# A nanobody against a cyanobacterial response regulator

A tyrosine projects from a helix of the target, flanked by greasy side chains and positive charges. The target is a response regulator from Cyanophyceae containing a CheY-like receiver domain and a GGDEF domain, and the sequence shown may cover just one domain.

Target sequence: MSKILVVEDSQAQRETIINILKSHKFEIATAKNGVEAIAQAKSIQPDVIILDIVMPGMNGYEICRQLRDNPLTSHIRIAICSTKSTKVDRYWGFKQGANAYIIKPFSTKDLVDTVHELLPSQSRNRQKVDPYN

Starting nanobody: EVQLVESGGGLVQPGGSLRLSCAASGFTVIPLFMGWFRQAPGQEREFVALIEVSFGSGDYSDSARGRFTISRDNAKNTVYLQMNSLKPEDTGVYFCAALGRSLSSTLSYKDYWGQGTQVTVSS

Predicted starting complex, target first:
């Protein structure tokens, strides 16, 4: 069962994301801040992290960088989910190690399709081989 | 090998104009973003302008907005920065940057940088 860690300090927004994902049979964990997010990433080893980069008292780009710098979490796929929608905001997110960027507000389809695209094991049921090595 | 080659820098009087070019080669997949950053001596590299390659509209720093225009040539894989109303504080090395997919992972991104071109606005 695929594990999703949702990092969002707003209870309402966190619940919105959880409700969308529940119908897709994901195992869901949550974090309300960066300290929790990094600790949970290490302990539960999620397949995908959904990360709001606009949170009080922390820099979401710094969370991305910390996850990438630690060998225990460097493989984890990260989708940023944020109201910051400029091209430079997205550029910085990807540069810090995000794999996808979801702009708020988002549709159910946008969120679910992004999570499925990032899941490391779903496409491997067909024995996919990387043609570049 | 990915290469970004800047050209068009030089010495110009305040109020003048320059057009920078960045020719990109070696990408197997079109980059997501291309743009310009600049660095004055003793300063950190700062954002100037960025374009999403597939869609063509640009974003700008506050200091560039209204004076600079980023554009691309669909046929030549080249990005331009038209700089008008130049000021001495625009002096610095201008770097072309690109963000594209990594070949080792289809879900990862990697940034690429040119060697830079000097722009000097002397009073």
């Amino acid at each position: 069962m695929s594990k999703i860690l949702v990092v969002e300090d707003s209870q309402a927004q966190r619940e919105t994301i959880i409700n969308i994902l529940k119908s897709h049979k994901f195992e869901i964990a949550t974090a309300k801040n960066g300290v929790e997010a990094i600790a949970q990433a290490k302990s539960i080893q999620p397949d995908v992290i959904i990360l709001d980069i606009v949170m009080p008292g922390m820099n979401g780009y710094e969370i991305c960088r910390q996850l990438r710098d630690n060998p225990l979490t460097s493989h984890i796929r990260i989708a940023i989910c944020s109201t910051k929608s400029t091209k430079v905001d997205r550029y910085w997110g990807f540069k810090q190690g995000a794999n996808a960027y979801i702009i708020k507000p988002f549709s159910t389809k946008d969120l679910v399709d992004t999570v499925h695209e990032l899941l490391p094991s779903q496409s491997r049921n067909r024995q996919k081989v990387d043609p570049y090595n | 090998e990915v290469q970004l080659v800047e050209s068009g820098g030089g010495l110009v009087q305040p109020g003048g104009s320059l057009r920078l070019s960045c020719a990109a080669s070696g990408f197997t997949v079109i980059p997501l973003f291309m743009g310009w950053f600049r660095q004055a001596p003793g300063q950190e590299r700062e954002f100037v302008a960025l374009i999403e390659v597939s869609f063509g509209s640009g974003d700008y720093s506050d200091s560039a907005r209204g004076r600079f225009t980023i554009s691309r040539d669909n046929a030549k894989n080249t990005v331009y920065l038209q700089m008008n109303s130049l000021k001495p504080e625009d002096t610095g090395v201008y770097f072309c940057a690109a963000l594209g997919r990594s070949l080792s992972s289809t879900l990862s991104y990697k940034d690429y940088w040119g060697q830079g071109t000097q722009v000097t606005v002397s009073s």

Numbering runs sequentially along each chain, without an antibody scheme. The tyrosine is the target's Tyr91, and the binder surrounds it with Phe33 of CDR1, Phe37 of the framework, Leu50 of CDR2 and Leu99 of CDR3. All structures here are predicted, and every binding outcome is computed from them rather than measured. Each variant changes the binder and is compared with the working design, the best so far.

## Leu99→Phe

The binder's Leu99 rests against the target's Tyr91 and Phe94. How does a phenylalanine fare beside these two rings?

Predicted binding is greatly reduced. The variant has no reliable placement on the target, so its contacts cannot be read. The space probably suits a branched leucine better than a larger, rigid ring.

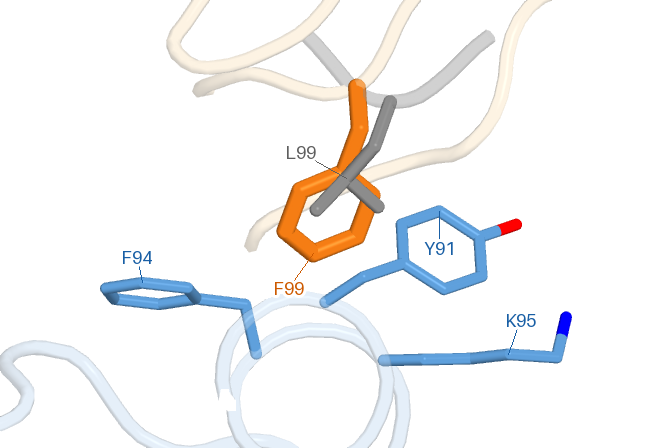
Leu99→Phe beside target Tyr91, Phe94 and Lys95, with the old side chain gray, the new one orange and target residues blue. Each close-up shows one of several predicted models, with close polar atoms joined by dashes; only those that persist from model to model count as bonds in the text.

## Leu107→Gly + Ser108→Thr

In CDR3, Leu107 touches the target's Leu118 and makes a backbone hydrogen bond to its Asn99, which Ser108 only grazes. What follows from glycine at 107 and threonine at 108?

Predicted binding is improved, and this becomes the working design. Gly107 keeps the backbone bond, while Thr108 settles against target Arg68 and Gly97. New backbone hydrogen bonds link binder Ser105 to target Arg77, and binder Thr106 to target Arg77 and Asn99. The loop seems to lie closer, though either change could be responsible.

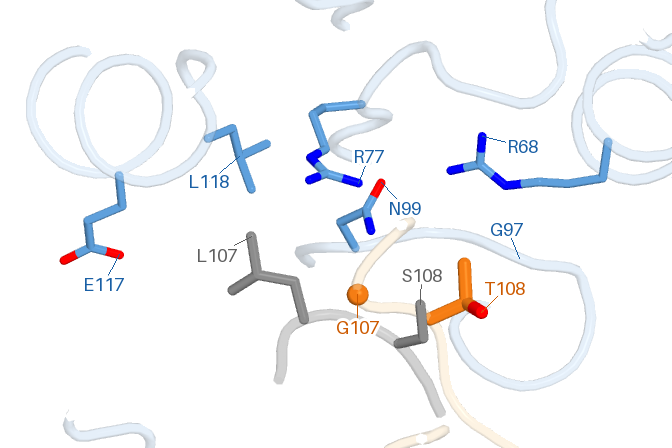
Leu107→Gly + Ser108→Thr among target Arg68, Arg77, Gly97, Asn99 and Leu118.

## Phe33→Asn

Phe33 in CDR1 lies across the target's Lys87, Arg90 and Tyr91. What happens with a small, polar asparagine there?

The change is predicted to diminish binding sharply, and no dependable complex emerges. A broad ring can cover both a tyrosine and the hydrocarbon stems of lysine and arginine, which asparagine presumably cannot.

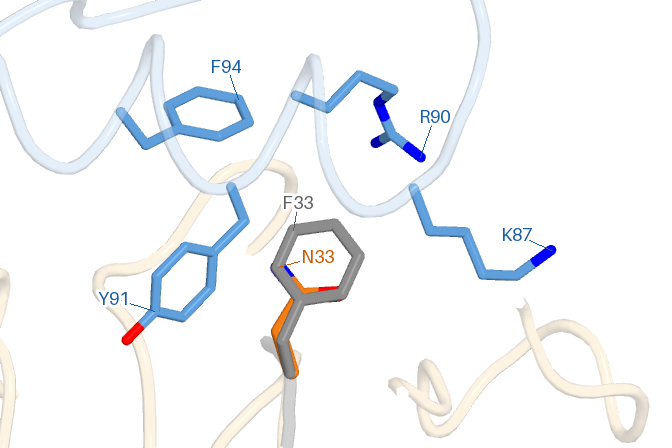
Phe33→Asn laid onto the earlier design's pose, with target Lys87, Arg90, Tyr91 and Phe94.

## Glu52→Asp

Glu52 in CDR2 leans on the target's Lys87 and forms a salt bridge with its Arg90. What is the effect of aspartate, equally charged but one carbon shorter?

Predicted binding is greatly reduced. Asp52 retains both interactions, so the contacts do not explain the loss. The shorter reach may strain their geometry.

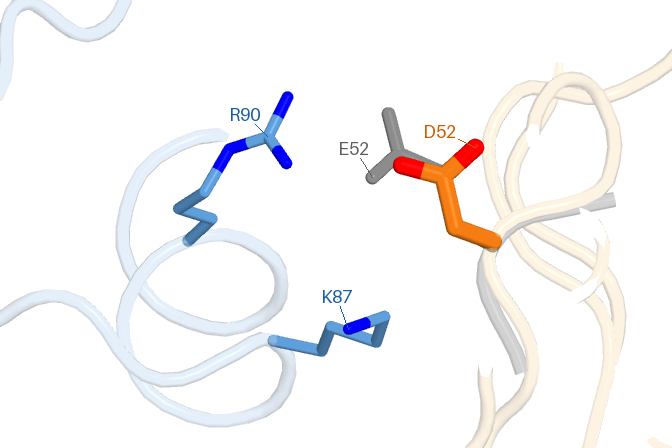
Glu52→Asp facing target Lys87 and Arg90.

## Thr106→Asp + Thr108→Ser

In CDR3, Thr106 touches target His75 and bonds through its backbone to target Arg77 and Asn99, while Thr108 meets target Arg68 and Gly97. How do aspartate and serine compare with these threonines?

The pair is predicted to diminish binding severely. Asp106 lacks the backbone bonds and merely brushes target Arg68 and Ser74, and Ser108 hardly reaches the threonine's former partners. Binder Asp111 also stops packing against target Lys95. The threonines probably help seat the loop, but their shares cannot be separated here.

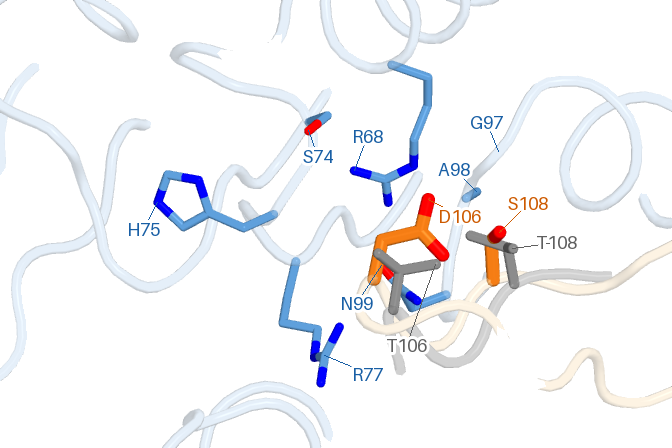
Thr106→Asp + Thr108→Ser near target Arg68, Ser74, His75, Arg77, Gly97 and Asn99.

## Gly100→Ser

Gly100 in CDR3 has no consistent contact with the target. Does serine here make a difference?

It is predicted to boost binding, and Ser100 joins the working design. It has no lasting target contact either, so the interface offers no explanation. Serine allows fewer backbone conformations than glycine and may steady the loop.

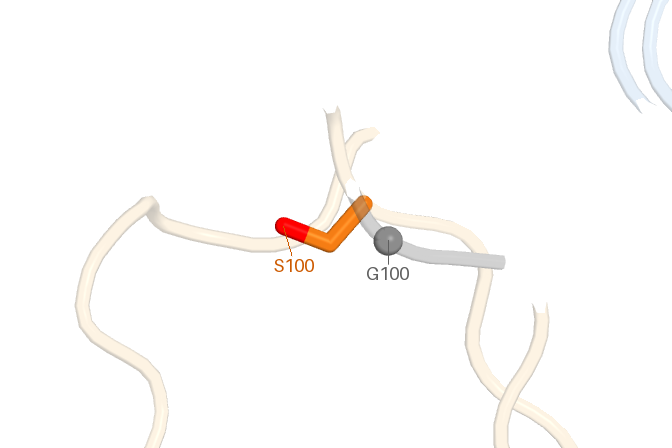
Gly100→Ser, with no target residue near enough to draw.

## Thr108→Ser

The binder's Thr108 sits against target Arg68 and Gly97. What does serine, which keeps the hydroxyl and drops the methyl group, do by itself?

Predicted binding is reduced. Ser108 only skims target Arg68 and Asn99, suggesting that the methyl supplies useful packing. The larger loss alongside Thr106→Asp hints that the aspartate carries its own cost.

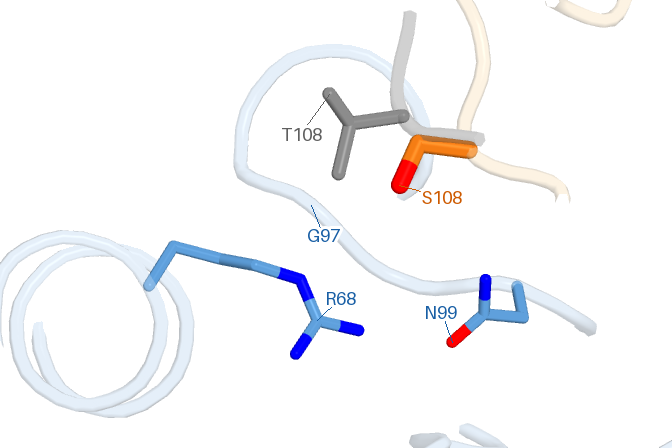
Thr108→Ser beside target Arg68, Gly97 and Asn99.

## Ser105→Pro

Ser105 in CDR3 hydrogen-bonds to target Arg77 through its backbone. What comes of stiffening that backbone with proline?

Predicted binding is essentially unchanged, and the working design keeps serine. Pro105 preserves the bond, and binder Thr106 gains a contact with target His75. Proline's carbonyl can still accept a hydrogen bond, which probably explains the tolerance.

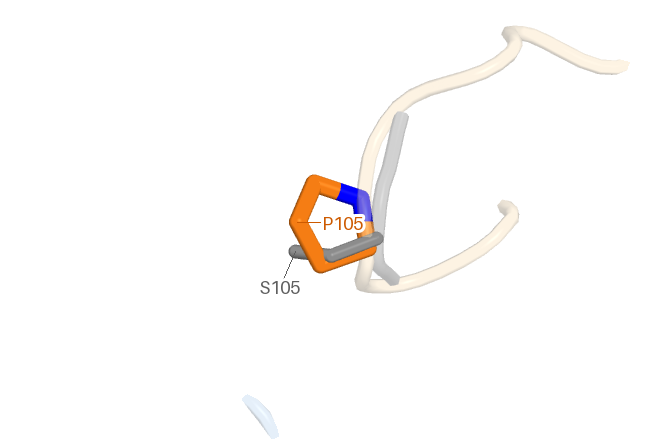
Ser105→Pro, with no target residue close enough to be shown.

## Phe33→Leu + Asp111→Phe

The binder's Phe33 now covers target Lys87, Arg90, Tyr91 and Phe94, while Asp111 in CDR3 forms a salt bridge with target Lys95. How does the site respond to leucine at 33 and phenylalanine at 111?

Predicted binding is greatly reduced, and the nanobody's position becomes uncertain. Leucine offers less surface than the ring it replaces, and phenylalanine cannot form a salt bridge. Either loss could account for the result.

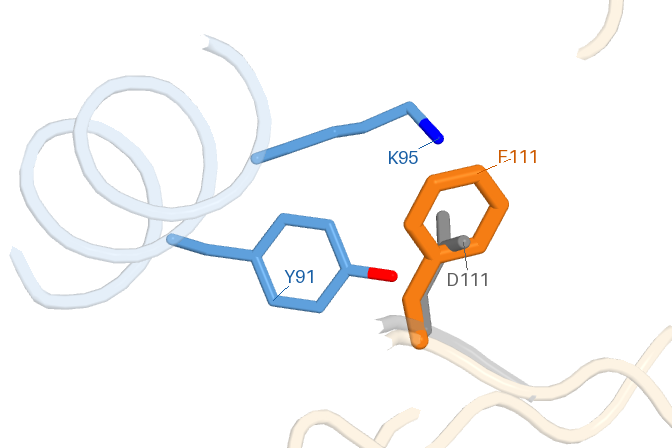
Asp111→Phe laid onto the earlier design's pose, beside target Tyr91 and Lys95.

## Phe33→Glu + Leu99→Val

The binder's Phe33 and Leu99 both touch target Tyr91 and Phe94, and Phe33 also meets target Lys87 and Arg90. What results from an acid at 33 and a shorter valine at 99?

Together they are predicted to diminish binding steeply, leaving no trustworthy docking arrangement. Any attraction between glutamate and the nearby positive charges is apparently outweighed, perhaps because both changes strip nonpolar cover from the target's rings.

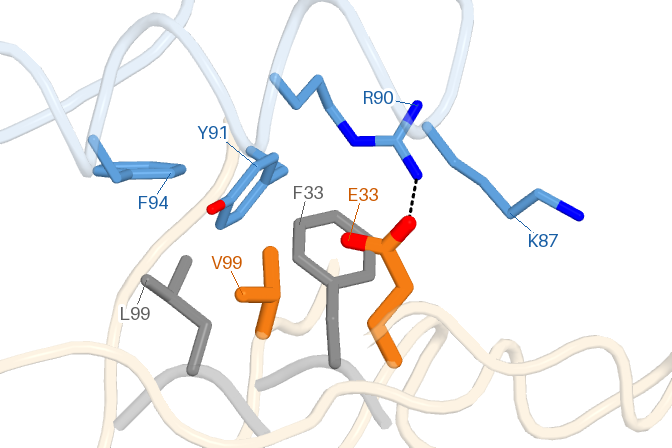
Phe33→Glu + Leu99→Val with target Lys87, Arg90, Tyr91 and Phe94.

## Asp59→Gln + Thr108→Asp

Asp59 in CDR2 holds target Lys87 by packing, a salt bridge and a hydrogen bond to the lysine's backbone. Binder Thr108 contacts target Arg68 and Gly97. What if 59 becomes a neutral glutamine and 108 an aspartate?

Predicted binding is sharply reduced, with no clear bound geometry. Glutamine gives up the charge pairing, and aspartate lacks threonine's methyl even though an arginine is nearby. Both may contribute.

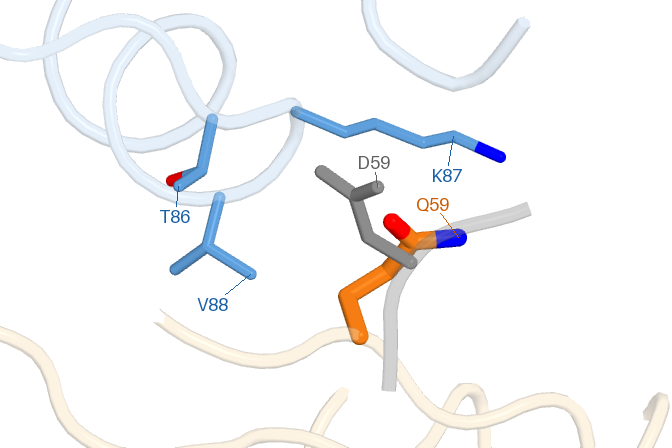
Asp59→Gln next to target Thr86, Lys87 and Val88.

## Phe33→Arg + Ser57→Asp

The binder's Phe33 spans the target helix from Lys87 to Phe94, and Ser57 in CDR2 hydrogen-bonds to that lysine. How do arginine at 33 and aspartate at 57 fare?

They are predicted to diminish binding greatly, and the complex is too uncertain to interpret. Arginine would bring positive charge close to target Lys87 and Arg90, a plausible penalty on top of losing the ring. The aspartate's own effect is unknown.

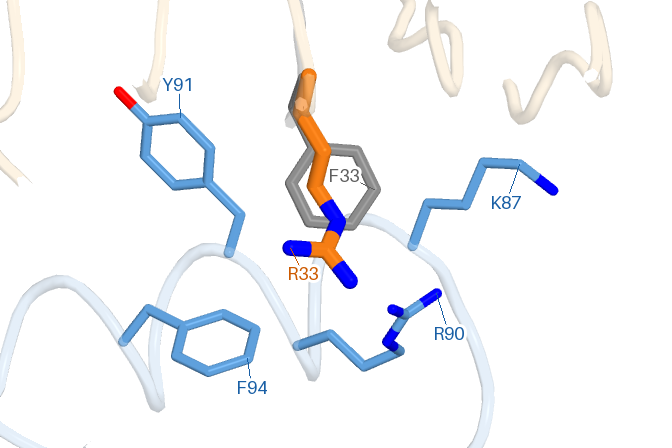
Phe33→Arg laid onto the earlier design's pose, among target Lys87, Arg90, Tyr91 and Phe94.

## Gly107→Ile + Asp111→Glu

The binder's Gly107 bonds through its backbone to target Asn99, and its Asp111 pairs with target Lys95. What happens when they grow to isoleucine and glutamate?

Predicted binding is reduced. Both interactions survive, Ile107 adds packing against target His75 and Arg77, and Glu111 reaches target Tyr91. Elsewhere, binder Phe37 loses target Trp92, and binder Asp59 loses its salt bridge to target Lys87. The added bulk may shift the whole nanobody, so new local contacts need not mean a better fit.

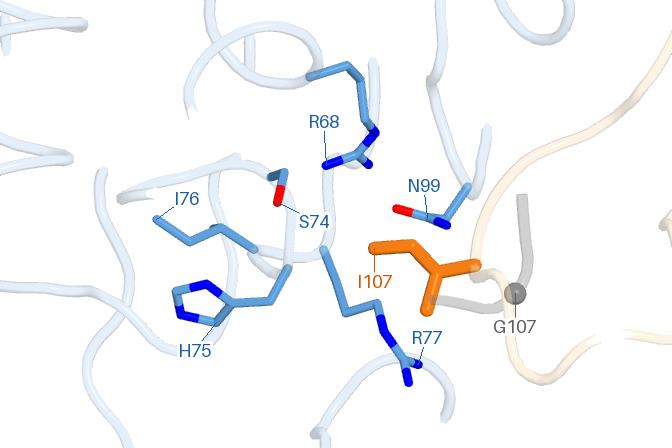
Gly107→Ile near target His75, Arg77 and Asn99.

## Ser57→Ile + Gly107→Asn

The binder's Ser57 hydrogen-bonds to target Lys87, and its Gly107 backbone to target Asn99. What do isoleucine at 57 and asparagine at 107 bring?

Predicted binding is severely reduced, and the nanobody finds no convincing seat. Isoleucine has no hydroxyl to offer the lysine, and asparagine may crowd a closely fitting loop. Neither effect is isolated.

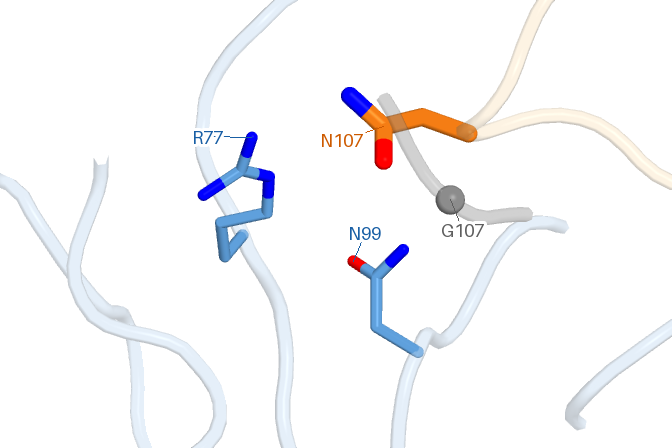
Gly107→Asn beside target Arg77 and Asn99.

## Leu99→Tyr + Asp111→Trp

The binder's Leu99 nestles against target Tyr91 and Phe94, and its Asp111 against target Lys95. How does this part of the helix receive a tyrosine and a tryptophan?

The rings are predicted to diminish binding strongly, and no credible placement remains. Tyrosine may overfill position 99, as phenylalanine seems to, while tryptophan removes the lysine's acidic partner.

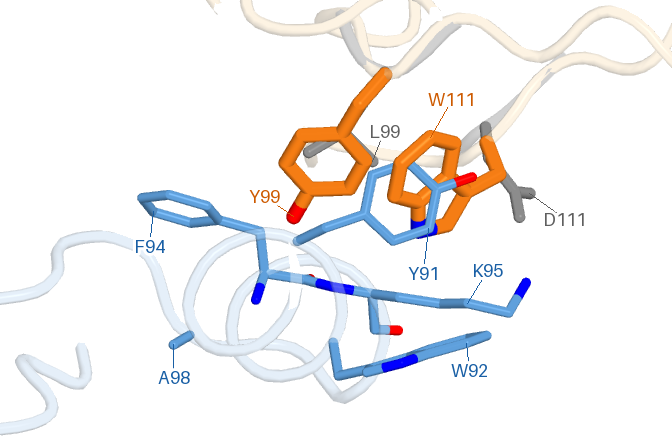
Leu99→Tyr + Asp111→Trp laid onto the earlier design's pose, with target Tyr91, Trp92, Phe94 and Lys95.

## Ser105→Pro + Asp111→Glu

The binder's Ser105 makes a backbone bond to target Arg77, and its Asp111 a salt bridge to target Lys95. What do proline and glutamate do together?

Predicted binding is improved, and both changes enter the working design. Glu111 keeps the salt bridge while packing against and hydrogen-bonding to target Tyr91. Pro105 retains the backbone bond, binder Thr106 gains target His75, and binder Phe37 loses target Trp92.

Since proline alone is neutral, glutamate's longer reach is the likelier cause, although the two may cooperate. This also points to isoleucine as the probable liability in Gly107→Ile + Asp111→Glu.

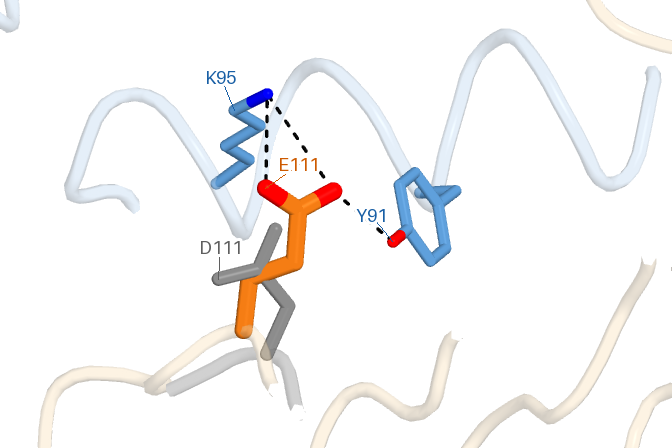
Asp111→Glu with target Tyr91 and Lys95.

## Ser102→Gly + Thr108→Ser

In CDR3, Ser102 has no regular target partner, while Thr108 rests on target Arg68. What follows from trimming them to glycine and serine?

Predicted binding is greatly reduced. Gly102 grazes target Tyr132, and Ser108 makes only faint contact with target Arg68, Gly97 and Asn99. The loss exceeds that of Thr108→Ser alone, so glycine may loosen the loop, though the two comparisons start from different designs.

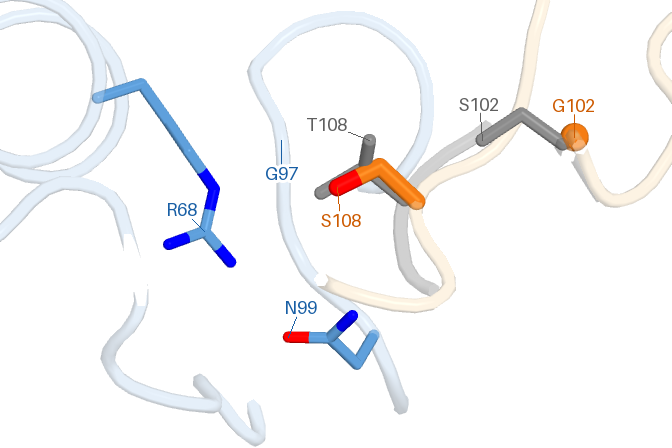
Ser102→Gly + Thr108→Ser with target Arg68, Gly97 and Asn99.

## The resulting design

The best design overall carries Gly100→Ser + Ser105→Pro + Leu107→Gly + Ser108→Thr + Asp111→Glu. Its predicted binding is greatly improved over the start, and its interface is modelled with confidence.

Final sequence: EVQLVESGGGLVQPGGSLRLSCAASGFTVIPLFMGWFRQAPGQEREFVALIEVSFGSGDYSDSARGRFTISRDNAKNTVYLQMNSLKPEDTGVYFCAALSRSLSPTGTYKEYWGQGTQVTVSS

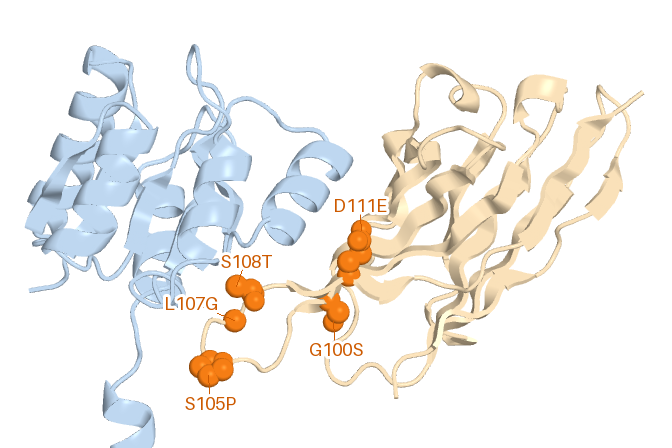
The whole final complex, with the target pale blue, the binder pale orange and side chains that differ from the start as orange spheres.

## What this target wants

The predictions favor well-fitted nonpolar cover for the target's Tyr91 and Phe94, with phenylalanine at binder position 33 and leucine at 99, supported by the binder's Leu32, Phe37, Leu50 and Tyr109. Around this core they favor acids with enough reach: binder Glu52 for target Arg90, and probably Glu111 for target Lys95 and Tyr91. The binder's Ser57 and Asp59 supply hydrogen bonds to target Lys87.

Beside the helix, they favor a CDR3 whose backbone at 105 to 107 bonds to target Arg77 and Asn99. That loop does best with threonine at 106 and 108, glycine at 107 and serine at 100 and 102, and it accepts proline at 105.

They disfavor polar or charged residues at binder position 33, aromatic rings at 99, a shorter acid at 52 and serine at 108. Bulk at 107 and aromatics at 111 also look worth avoiding, though that evidence comes only from paired changes.